# Fitting a nanobody to ATP synthase subunit E, one replacement at a time

A glutamate on a helix of A-type ATP synthase subunit E, from Candidatus Bathyarchaeota, reaches out to hydrogen-bond with the backbone of a nanobody loop. Around it lies a helical surface where aromatic and aliphatic side chains sit among many charged ones.

Target sequence: MKFWGGEESMSQAVAKLGEEIIEEAKAEAQRRIDKAKEEAEKILAEARAEAERAVEEAKAKAREEAKLAERQRLSEVRRQNALRILEAKNRLISEAFKKAYEKLKSLKVESYAESLVKLLEISIPALGTDSVEIMFNKRDLERQSRLLKGLKVPENIKVNVSKQTIDTIGGFILTSSDGKIRLDQTFEARLEAAERKIKKEISKILFG

Starting nanobody: EVQLVESGGGLVQAGGSLRLSCVASGILYLFGELAWYRQPPGNERDWVATIRYLSTNYADSVKGRFTVSRDNAKNTLYLQMNSLEPEDTATYYCWDSSDDIWGQGTLVTVSS

Here is the predicted structure of the unmutated complex.
């Protein structure tokens, strides 16, 4: 309720104050809204940045894993190829040794006896004893007088031919009389020694 | 250096058959000796069979029942065991004489 006269002037002052209070409240409400929008934009910006970092980390991890897998695959392929090349070379060497075996098996008796005597003349002294026993296959035991006809042995070494036979295409085994020392000079043993040397040398070239 | 891995062991009834394999990783020699040995439970390792190129030899106890062979393309030694007896129960080893290398063994059990 307003007073007469001065009341209108007082009433205008109160209304104007009321309008100022409402405008301040609206301004404060707008500042709170603006601040909330700004905070929401910050939250969204941070979430996008986190998502981008997560994606980049996942890509970097995937690239690292792919590089490792590729390196492992290439290393395995190179190893497999080297093994295949080695296997192929070993087959060729084995075929050459099979041919050498057949040639040794088919030697004429004269050439065989000459080679046998030369080998005996080297091997008997190398045994390092004064008494040796020679073991032949059945074929050579039966023809030993023909085979040994030119054999030259140091006088200080006693040589006997064993009645025991060995299974070989050619050559002999020497033993000392006490059986403690043995020298295998069969063609099979000599082929093995040559094969071992050649195949080891090829392996060193490929992998060494 | 060669590494040897045996396989094909297991449980089998008396009169049955097994084929053992020995796969080599590395160089095998055509003229090198390869062999099978066996160790029965609580006993020493016994020779079974030997192969060198075209020559094979067998212990008397297995002759006619066992066959040793090799596949050079696969670097593999085989032992075909037929007419198995309980006395054949053992751990079977392959051996490369050229490098004096043994496999880890494969167990064969023959039940009566």

All structures and outcomes here come from computation, and none has been measured in the lab. Residues are numbered sequentially along each chain, not by an antibody scheme.

That glutamate is the target's E195, and its partners are L30 and F31 in the nanobody's first binding loop, CDR1. In the starting design, CDR2 contributes R52, paired with target E192, and Y53, resting on target K98 and Y101. From CDR3, D99 forms salt bridges with target R196 and K200. Each candidate makes one replacement in the best design so far and is compared with it.

## L30V

The replacement L30V in CDR1 ranks far lower than the starting design. Leucine lies against target K98 while its backbone bonds to E195, but valine yields no reliable pose. Being shorter and branched closer to the backbone, valine may fail to reach the same surface.

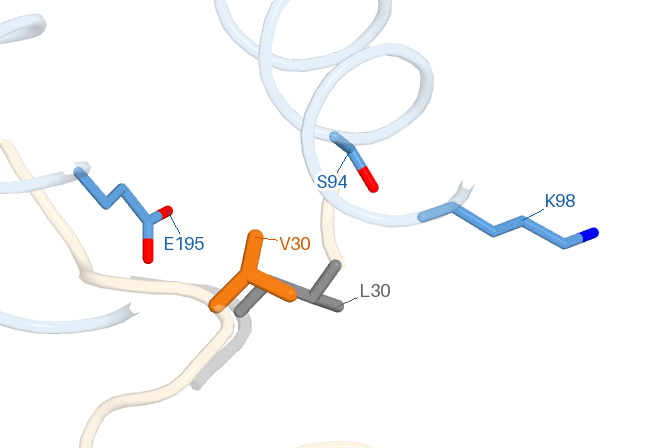
L30V beside target S94, K98 and E195, with the old side chain in gray, the new one in orange and target residues in blue. The close-ups each come from a single predicted structure, whose polar contacts are dashed; only those that persist from model to model count as bonds in the text.

## R52S

With R52S in CDR2, predicted affinity falls sharply. Arginine touches target E188 and forms a salt bridge with E192, whereas the serine candidate cannot be placed with confidence. A small neutral side chain is probably a poor substitute for a long positive one beside these acids.

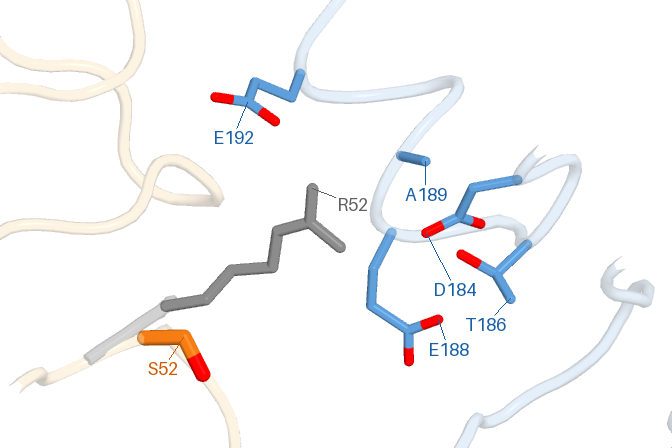
R52S with the surrounding target residues, including E188 and E192.

## L30R

L30R is predicted to bind much more weakly. No dependable arrangement emerges to succeed leucine's contacts with target K98 and E195. Arginine would bring extra length and a positive charge next to that lysine, which plausibly suits the spot less than a nonpolar side chain does.

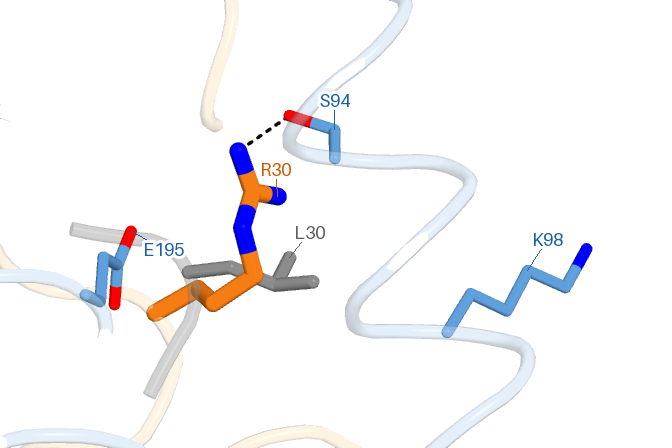
L30R near target S94, K98 and E195.

## L28A

Trimming a neighboring CDR1 residue with L28A gives a candidate that ranks far lower. This leucine only grazes target E195 and K199, and the alanine version has no trustworthy pose. Such light contact does not explain the drop, though L28 might help shape the loop.

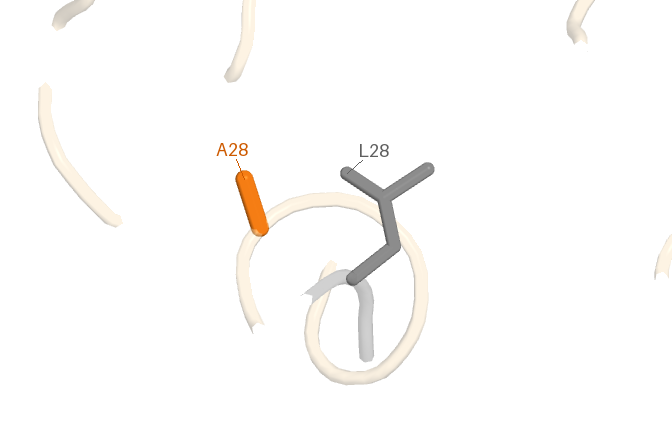
L28A laid onto the earlier design's pose, with no target residue close enough to draw.

## Y29E

Y29E, also in CDR1, is predicted to weaken binding greatly. Tyrosine lies across target E195, R196 and K199, while the glutamate's position is uncertain. An acid might seem a good partner for the arginine and lysine, but it gives up the broad ring and could be repelled by E195.

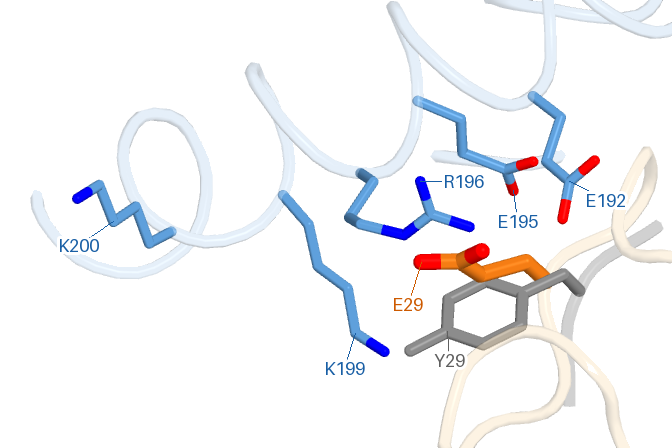
Y29E among target E192, E195, R196, K199 and K200.

## F31V

The F31V candidate ranks lower. The CDR1 phenylalanine nestles among target F97, Y101, L191 and E192, with its backbone bonded to E195. Valine gives no convincing pose, and although nonpolar, it is probably too small to cover this largely hydrophobic patch.

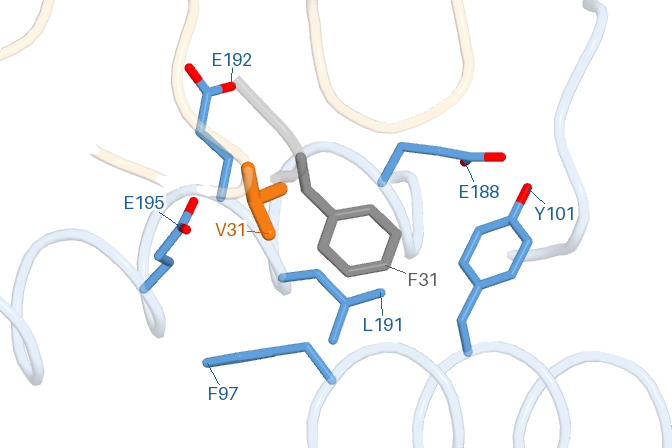
F31V with target residues including F97, Y101, L191 and E195.

## F31H

Predicted affinity falls steeply with F31H. Phenylalanine's fit against target F97, Y101 and L191 gives way to an unresolved placement. Histidine keeps a ring, but a smaller and more polar one, suggesting that this patch needs hydrophobic character as well as a flat shape.

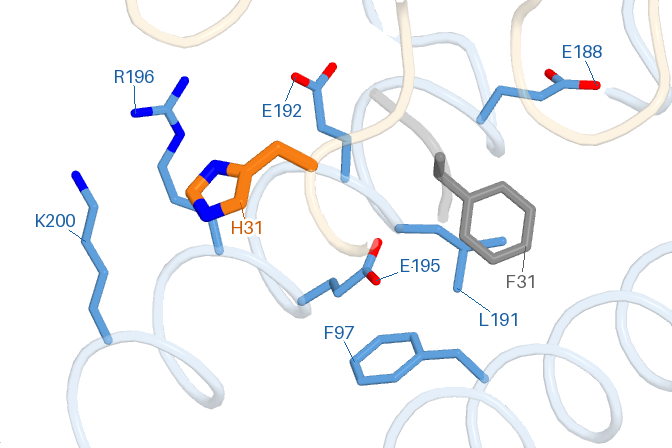
F31H laid onto the earlier design's pose, near target residues including F97, L191, E192 and E195.

## Y29S

Y29S ranks far below the starting design. Tyrosine spans target E195, R196 and K199, and with serine the modelled complex is too uncertain to assign contacts. A hydroxyl alone seems insufficient without the ring's reach and surface.

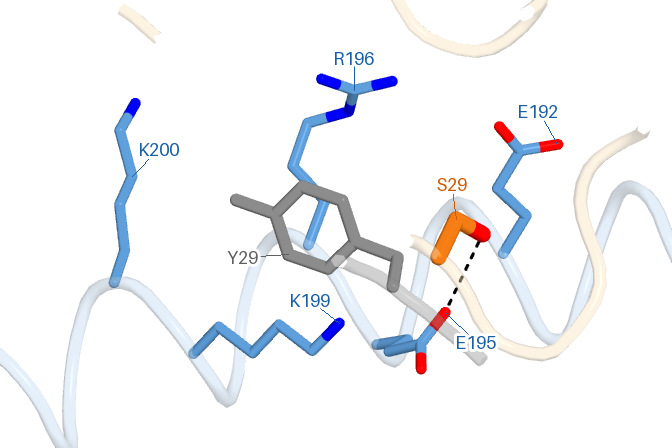
Y29S alongside target E192, E195, R196, K199 and K200.

## F31Y

Adding a hydroxyl through F31Y is predicted to weaken binding. The candidate has no well-defined pose, but phenylalanine's place among target F97, Y101 and L191 may leave little room for a polar tip. The starting nanobody remains the best design so far.

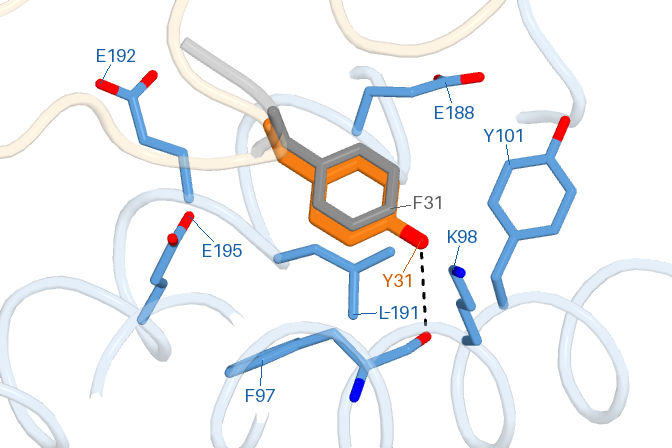
F31Y with target residues including F97, K98, Y101 and L191.

## L54P

L54P in CDR2 ranks higher and becomes the best design so far. Leucine makes no consistent contact with the target, whereas proline rests against target Y101. Proline rings often pack well on aromatic side chains, and this one may also stiffen the loop.

Other contacts shift too. The nanobody's framework residue A73 now touches target R91. Meanwhile, its S55 loses a hydrogen bond to target D167, its S98 a backbone hydrogen bond to R196, and its D99 the salt bridge with K200.

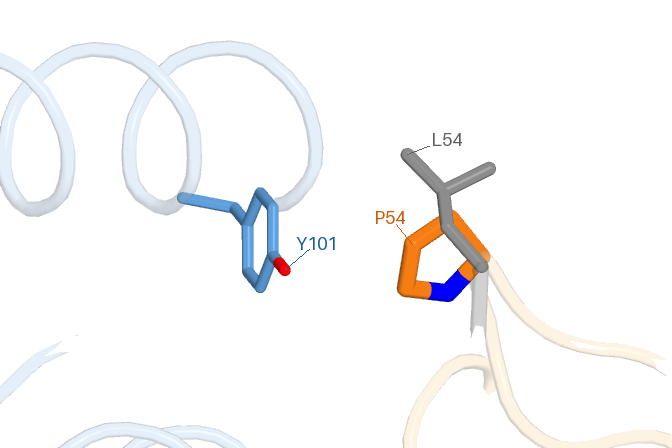
L54P next to target Y101.

## R52K

Added to L54P, R52K raises predicted affinity and is carried forward. Lysine keeps the salt bridge that arginine makes with target E192, and nanobody F31 gains packing against target E195. Taken with the serine result, this suggests that positive charge matters here, and that the slimmer lysine may let nearby residues settle more closely.

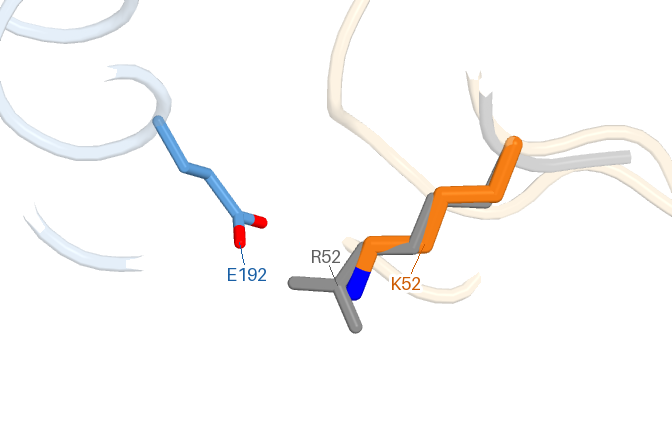
R52K next to target E192.

## L34D

With L34D at the end of CDR1, the nanobody is predicted to bind more tightly, so the best design so far now carries L34D, R52K and L54P. Neither leucine nor aspartate has a lasting contact with the target, so direct contacts do not explain the gain.

Elsewhere, nanobody I27 picks up packing against target K200 and framework D71 forms a salt bridge with target R91, while a backbone hydrogen bond from nanobody L28 to target K199 disappears. The replacement may act indirectly, by changing how the nanobody sits.

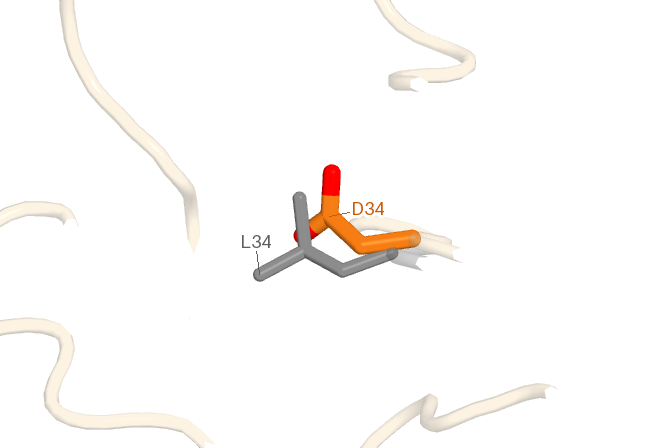
L34D, with no target residue near enough to be shown.

## Y29F

Y29F ranks far lower than the best design so far. Tyrosine still covers target E195, R196 and K199 in that design, yet phenylalanine cannot be positioned reliably. Since serine and glutamate also fare poorly, the site appears to need ring and hydroxyl together, although no specific hydrogen bond accounts for the hydroxyl's role.

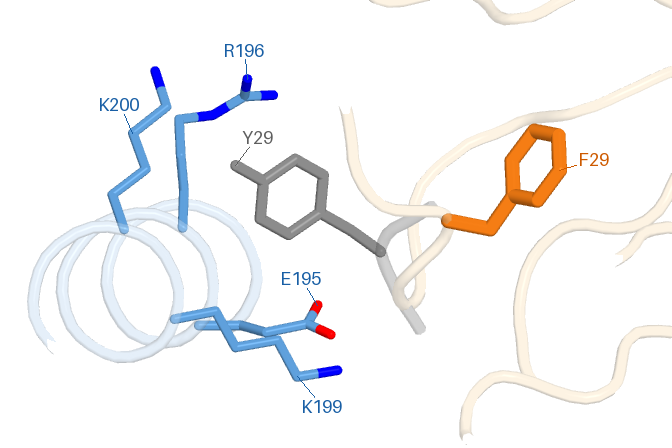
Y29F laid onto the earlier design's pose, with target E195, R196, K199 and K200.

## F31R

F31R brings a large fall in predicted affinity. Phenylalanine at this stage contacts target F97, Y101, L191, E192 and E195, and arginine leaves the pose in doubt. The nearby glutamates could attract its charge, but apparently not enough to offset losing a nonpolar ring.

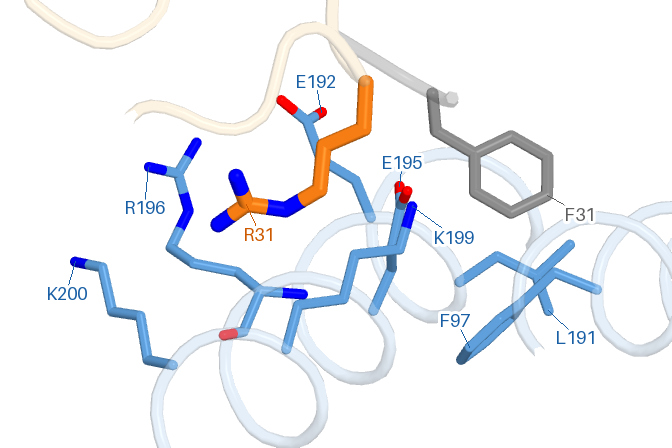
F31R laid onto the earlier design's pose, near target residues including F97, L191, E192 and E195.

## L30N

The L30N candidate is predicted to bind far more weakly. In the best design so far, leucine presses against target S94, F97 and K98. Asparagine keeps the backbone bond to E195 and both touches and hydrogen-bonds to S94 and E195, but leaves F97 and K98.

Nanobody L28 regains its backbone bond to target K199, while I27 loses its packing with target K200, and F31 its packing with E195. The added hydrogen bonds seem not to repay the lost nonpolar contact.

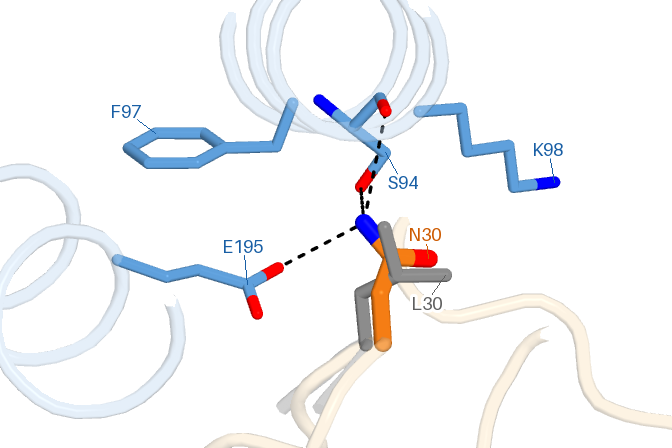
L30N among target S94, F97, K98 and E195.

## L34D, R52K and L54P together

The best design overall combines L34D, R52K and L54P. It ranks far higher than the start, and its interface is predicted with moderate confidence.

Final nanobody: EVQLVESGGGLVQAGGSLRLSCVASGILYLFGEDAWYRQPPGNERDWVATIKYPSTNYADSVKGRFTVSRDNAKNTLYLQMNSLEPEDTATYYCWDSSDDIWGQGTLVTVSS

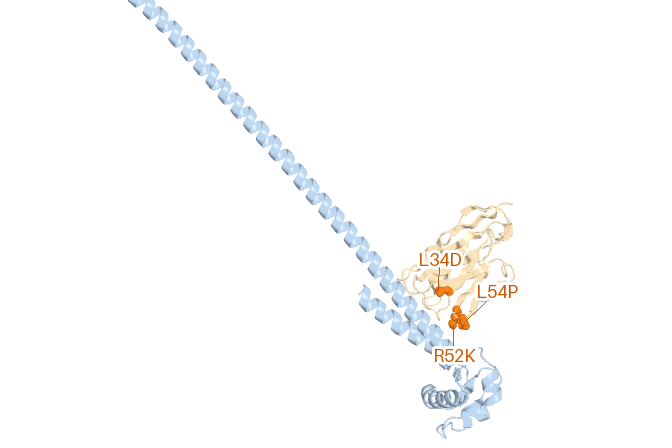
The whole final complex, with the target in pale blue, the nanobody in pale orange and the side chains from L34D, R52K and L54P as orange spheres.

## What this target wants from a binder

The predictions favor an interface built on CDR1, with the backbone at positions 30 and 31 bonded to target E195. They prefer tyrosine at 29 against target E195, R196 and K199, leucine at 30 against S94, F97 and K98, and phenylalanine at 31 in the patch around F97, Y101 and L191. Leucine at 28 is worth keeping despite its slight contact, and aspartate is favored over leucine at 34, perhaps for indirect reasons in both cases.

In CDR2, the preference is for a positive residue at 52, lysine over arginine, and for proline at 54, which joins Y53 on target Y101. The framework extends the modelled interface, pairing D71 with target R91 and K74 with target E87, though no candidate tests those positions.

The predictions argue against shrinking the side chains at 28 through 31, putting polar or charged groups at 30 or 31, and removing the charge at 52. Even exchanging tyrosine and phenylalanine is disfavored: the hydroxyl is preferred at 29 and best left off at 31.